How can a helix grip a protein surface where hydrophobic side chains lie among charged and polar groups? Covering such a site displaces water, and each side chain must repay that cost through its shape or chemistry. Here the target is the sarcoplasmic calcium-binding protein of Perinereis vancaurica tetradentata, and the design is a 93-residue minibinder that meets it through its first helix. All structures and effects on binding are computed, not measured.

Target sequence: SDLWVQKMKTYFNRIDFDKDGAITRKDFESMATRFAKESEMKPEHAKVLMDSLTGVWDKFLANVAGGKGIDQATFISSMKEKVKDPNAKAVVEGPLPLFFRAVDTNEDNMISRDEYGIFFNMLGLNPDMAPASFDAIDTNNDGLLSQEEFVTAGSDFFINDQDSPNKVFWGPLV

Starting binder: GEAEVERLQKIVLALDDKIIVLNYRIVELWRMEQAIVRRLRKAGASEEAVEKAEAEFSPLIEPLQERVAELKKELEKVEAELEKAEEEYAAEQ

A model of the two together, with the target as the first chain:
Amino acid sequence: SDLWVQKMKTYFNRIDFDKDGAITRKDFESMATRFAKESEMKPEHAKVLMDSLTGVWDKFLANVAGGKGIDQATFISSMKEKVKDPNAKAVVEGPLPLFFRAVDTNEDNMISRDEYGIFFNMLGLNPDMAPASFDAIDTNNDGLLSQEEFVTAGSDFFINDQDSPNKVFWGPLV
Amino acid sequence: GEAEVERLQKIVLALDDKIIVLNYRIVELWRMEQAIVRRLRKAGASEEAVEKAEAEFSPLIEPLQERVAELKKELEKVEAELEKAEEEYAAEQ
């Protein structure tokens, strides 16, 4: 749908960490490096994460990318196919628990309204926009998100072709 | 021919997907273990209590690591078959 396409455009803009208008292997490397640092991972654990995230690029994206990376239109076309295949869908959604861990700074297995701001800061967004996204996703209104709630909300963002509160999981729609 | 190359390529992709997802899960379990250990030590728990908590994660992590190793061996086999199929197709052109 138009909304689903708008969500994928939003997601593309958020994972383009160096803001060069294309997703590249470097963006996956940056994601792995950020998570390893924020989580204070042992080097051997960080390497497994790095290999997994860069493996997404090397195995699935490099062959449809030009030398400059993958532009937005190619990304959206690829995502339409990815969400239909349960294995590929799992690869797309797999980092969500890691994002949760990066923002759960007090390690209590819950993230607060303020901690959701850390998630936005990682994306290069103004953390002041995070409360609206958090409030939309916190449907039981308890002021906290469990990992299960966070992952469910993020999965809904990718899969749901209909309007839902989770459309702002990755921030304001673009 | 071309159909065999495409079949093997799909198998390689499926194996790669499974390995990636399993490794995400292993990393997640390592992070959960690390978080629990830090929490116990901050609360002043004994080293015995910490070791007991760590031991609860090994039965969860080790089978996943074994499965990854098995899938990597299968991937190597299929990649060799793919390389051979690609060479045969190219020779037919």

Each mutant is made from, and compared with, the best binder so far, called the reference. Substitutions are always in the binder.

## Positions 30, 68 and 84

What happens with isoleucine in place of both Trp30 and Val68, and glutamate in place of Lys84? The calculation strongly disfavors this mutant, which has no reliable placement on the target. Trp30 rests against the target's His45 and Val48, while the other two positions, in the second helix, make no lasting contact. Losing the large ring is the likeliest cause, though it is not tested alone.

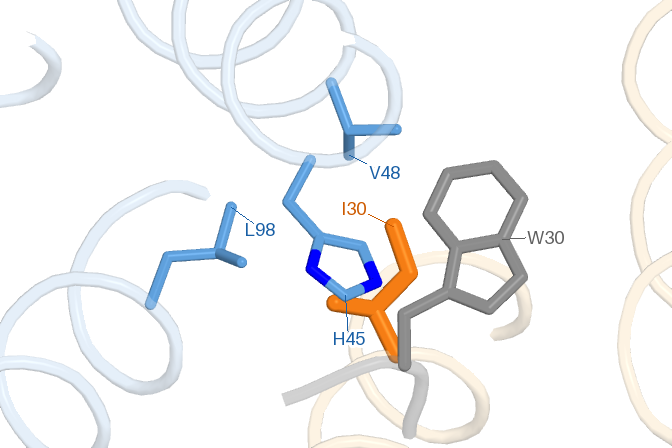
Isoleucine (orange) in place of Trp30 (gray), with target residues His45, Val48 and Leu98 (blue). In every panel, a dashed line is a polar contact in that particular model; some don't hold up in repeat predictions, and the text doesn't count them.

## Position 23

What does alanine in place of Asn23 do? The modelled interaction gets far weaker. Asn23 lies against the target's Val48, and with alanine no convincing complex emerges. That modest contact does not explain so large an effect.

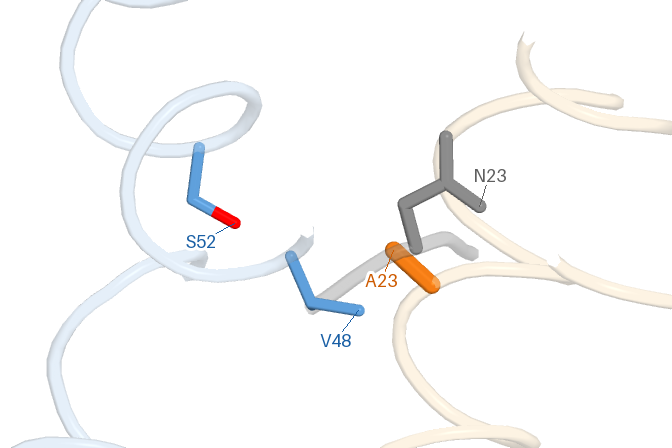
Alanine in place of Asn23, with the target's Val48 and Ser52.

## Position 16

How does serine in place of Asp16 fare? The calculation is essentially indifferent. Serine still touches the target's Lys59 but gives up aspartate's salt bridge to it, suggesting that this charge pair contributes little.

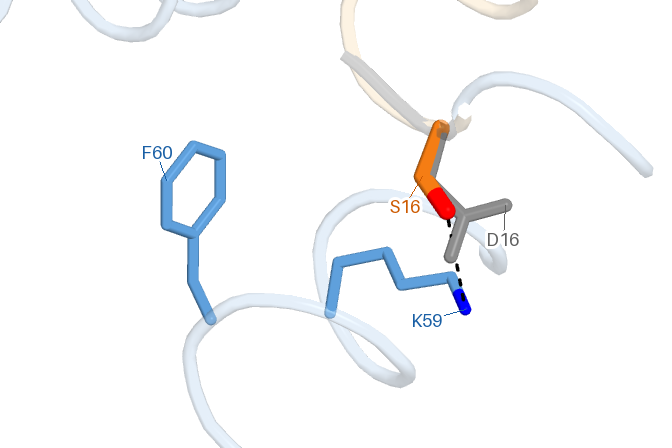
Serine in place of Asp16, with the target's Lys59 and Phe60.

## Position 31

What follows from leucine in place of Arg31? The modelled interaction gets far stronger, and this mutant becomes the reference. Arginine hydrogen-bonds to the target's Ser39 and lies against its Arg101, whereas leucine settles among the target's Phe35, Met41 and Leu98. The gain probably comes from covering this hydrophobic patch and removing a positive charge from beside another.

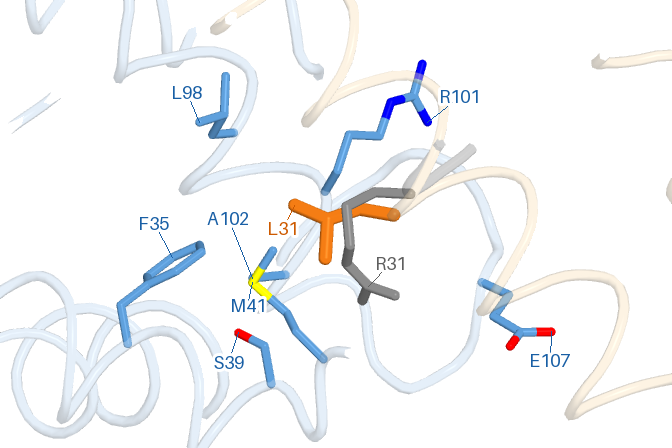
Leucine in place of Arg31, with target residues including Phe35, Ser39, Met41, Leu98 and Arg101.

## Position 34

What about histidine in place of Gln34? It is disfavored by the calculation. Glutamine hydrogen-bonds to the target backbone at Ser39; histidine instead touches the target's Lys42 and bonds to its His45. The new contacts apparently do not repay the lost backbone bond.

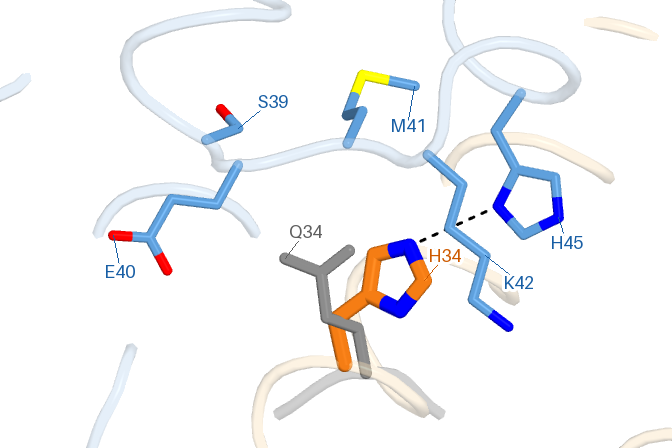
Histidine in place of Gln34, with the target's Ser39 to Lys42 and His45.

## Positions 14, 27 and 39

What comes of glutamine in place of Ala14, leucine in place of Val27 and tyrosine in place of Arg39? The modelled interaction holds steady. Leucine keeps valine's contacts with the target's Val48, Leu49 and Leu98 and also reaches its Met41, so there seems to be room for either side chain. Positions 14 and 39 only graze the target, before and after.

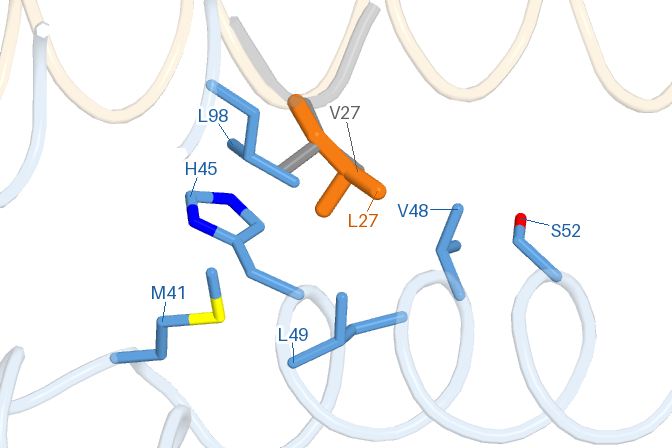
Leucine in place of Val27, with target residues including Met41, Val48, Leu49 and Leu98.

## Positions 16, 36 and 39

How does the binder respond to glutamate in place of Asp16, lysine in place of Ile36 and tyrosine in place of Arg39? The calculation finds little difference. Glutamate preserves the salt bridge to the target's Lys59. Lys36 meets the target's Glu107, bonding to it through the binder backbone, while Tyr39 has no stable partner. These changes bring no net advantage.

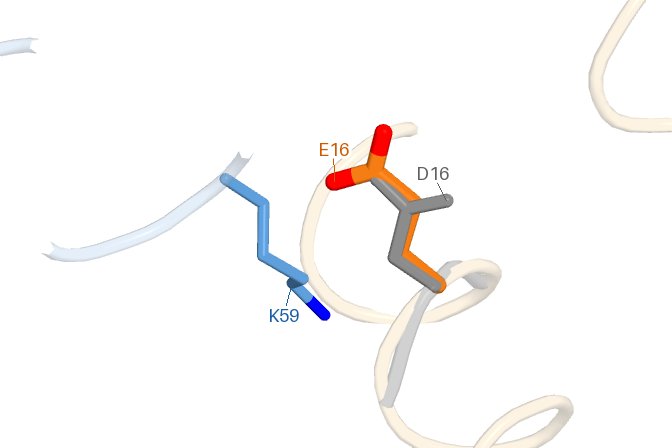
Glutamate in place of Asp16, with the target's Lys59.

## Positions 39 and 79

What is the effect of histidine in place of Arg39 with glutamine in place of Glu79? The mutant is neither favored nor disfavored by the calculation. Histidine hydrogen-bonds to the target's loop backbone at Thr105 and Asn106, while position 79, in the second helix, loses a salt bridge to the target's Lys59. The effects may cancel, or both may be small.

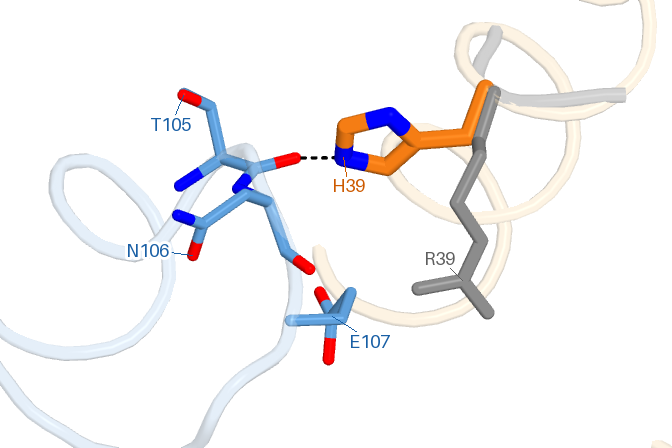
Histidine in place of Arg39, with the target's Thr105, Asn106 and Glu107.

## Position 24

How does phenylalanine in place of Tyr24 compare? Modelled binding is about unchanged. Both rings sit against the target's Ser52, Leu53, Gly94, Pro95 and Leu98, and phenylalanine exchanges the target's Val91 for its Val56. The hydroxyl appears dispensable on this largely nonpolar surface.

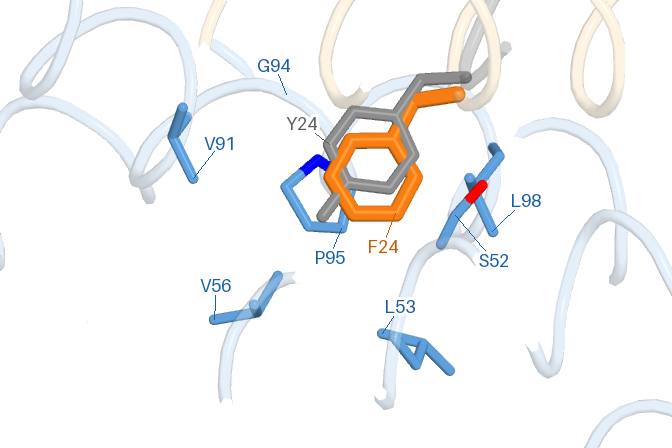
Phenylalanine in place of Tyr24, with target residues including Leu53, Val56, Val91 and Pro95.

## Positions 13, 30 and 39

What results from glycine in place of Leu13, leucine in place of Trp30 and tyrosine in place of Arg39? The modelled interaction gets weaker. Leu30 still touches the target's His45 and Val48 but cannot make tryptophan's hydrogen bond to that histidine. Positions 13 and 39 lose their faint contacts, and glycine tends to loosen a helix, so the cost may be shared.

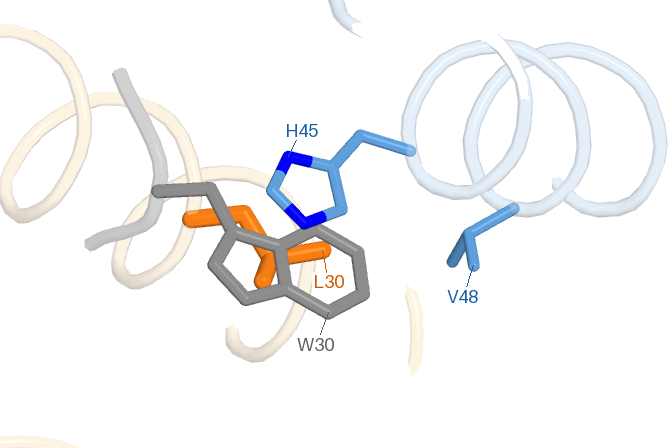
Leucine in place of Trp30, with the target's His45 and Val48.

## Positions 31 and 79

Where does tyrosine in place of Leu31, with arginine in place of Glu79, lead? The pair is heavily disfavored by the calculation. Tyrosine keeps the target's Leu98 but leaves its Phe35 and Met41 for Ser39, Arg101 and Ala102. Arg79 loses the salt bridge to the target's Lys59. That loss is tolerated in the Gln79 mutant, so a poor fit of tyrosine is the likelier cause, although the charge reversal may contribute.

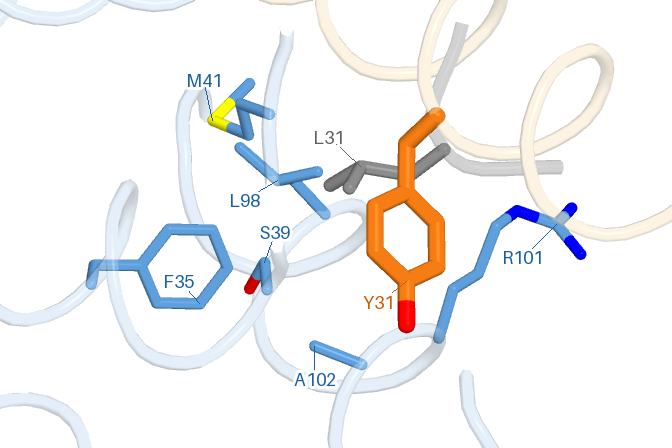
Tyrosine in place of Leu31, with target residues including Phe35, Met41, Leu98 and Arg101.

## Positions 16 and 34

What does tyrosine in place of both Asp16 and Gln34 do? The modelled interaction stays about level. Tyr16 trades a salt bridge for contact with both Lys59 and Phe60 of the target. Tyr34 gives up the bond to the target's Ser39 but bonds to its Lys42 backbone and His45. Meanwhile the binder's Leu31 loses touch with the target's Met41, so gains and losses may balance.

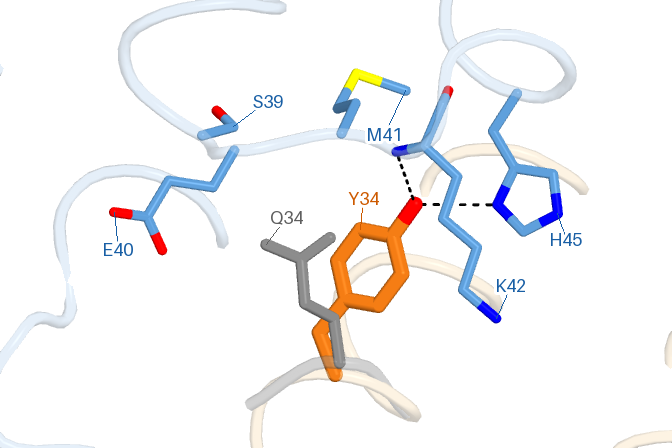
Tyrosine in place of Gln34, with the target's Ser39 to Lys42 and His45.

## Position 34 again

And arginine in place of Gln34? The calculation disfavors it. Arginine forms a salt bridge and a backbone hydrogen bond with the target's Glu40 but abandons its Ser39. Farther along, the binder's Ile20 loses the target's Val56. Accommodating the longer side chain may shift the helix, at a cost the new charge pair does not cover.

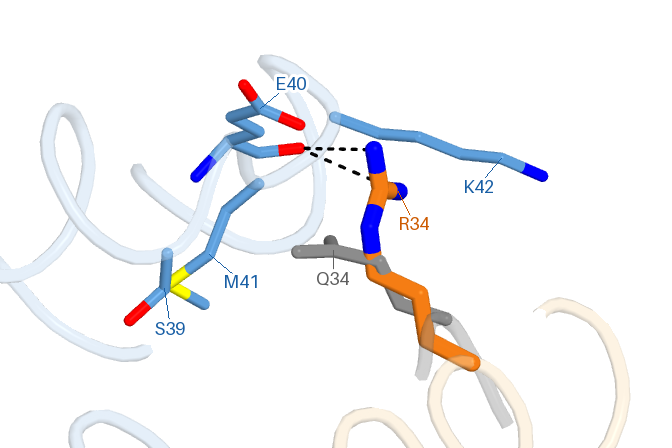
Arginine in place of Gln34, with the target's Ser39, Glu40, Met41 and Lys42.

## Positions 36 and 38

What happens with arginine in place of Ile36 and lysine in place of Arg38? The mutant is slightly favored by the calculation and becomes the reference. The old side chains only brush the target's loops, whereas Arg36 forms a salt bridge with its Glu107 and Lys38 with its Glu40. Either pair could supply the gain, which may be small because water competes for such charges.

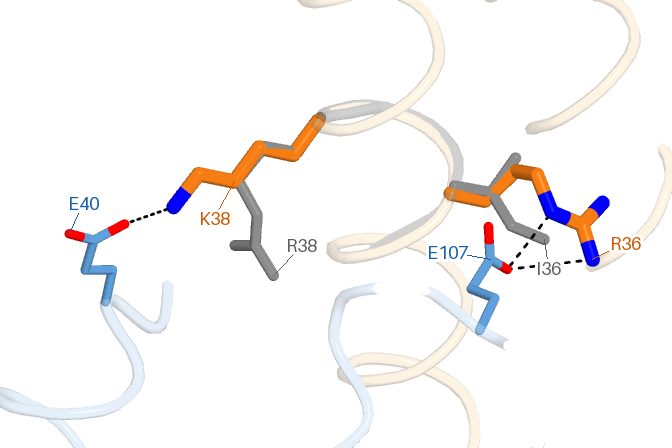
Arginine in place of Ile36 and lysine in place of Arg38, with the target's Glu40 and Glu107.

## Positions 17, 24 and 32

What comes of alanine in place of Asp17, tryptophan in place of Tyr24 and arginine in place of Met32? The modelled interaction gets slightly stronger, and all three are kept. Alanine removes a negative charge near the target's Asp85 and touches its Phe60 and Asn87. Tryptophan retains tyrosine's neighbors and adds the target's Val56. Either could help, while Arg32 brings a like charge close to the target's Arg101. Their separate contributions are unknown.

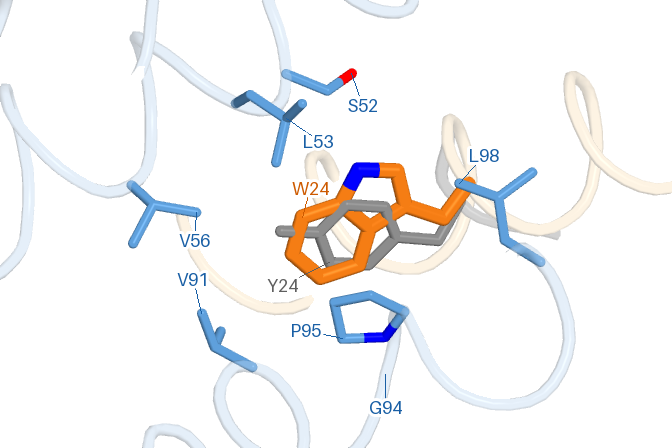
Tryptophan in place of Tyr24, with target residues including Leu53, Val56, Val91, Pro95 and Leu98.

## What the predictions favor

This last mutant is the best overall, with a confidently modelled interface and a predicted interaction far stronger than at the start. It carries Ala17, Trp24, Leu31, Arg32, Arg36 and Lys38.

Final binder: GEAEVERLQKIVLALDAKIIVLNWRIVELWLREQARVKRLRKAGASEEAVEKAEAEFSPLIEPLQERVAELKKELEKVEAELEKAEEEYAAEQ

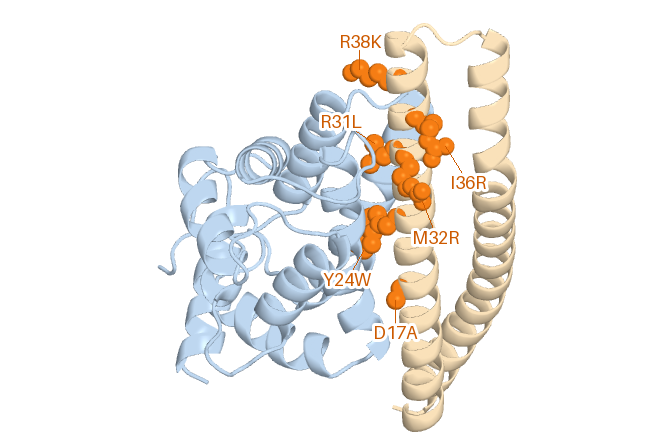
The final complex, with the target pale blue, the binder pale orange and side chains that differ from the start as orange spheres.

The predictions favor a helix with a hydrophobic central face. The clearest preference is for leucine at binder position 31, against the target's Phe35 and Met41. Position 24 suits an aromatic ring, position 27 accepts valine or leucine, and Ile20 and Val21 extend the nonpolar surface. Asn23 is worth keeping, as are Gln34, with its bond to the target backbone, and probably Trp30.

Toward the ends of the interface, the calculation mildly favors positive side chains at binder positions 36 and 38, taken together, facing the target's Glu107 and Glu40. A small neutral residue may suit position 17, while positions 16 and 39 tolerate variety. The predictions argue against arginine at 31, alanine at 23, and histidine or arginine at 34. On the less direct evidence of combined substitutions, they also discourage tyrosine at 31 and smaller aliphatic side chains at 30.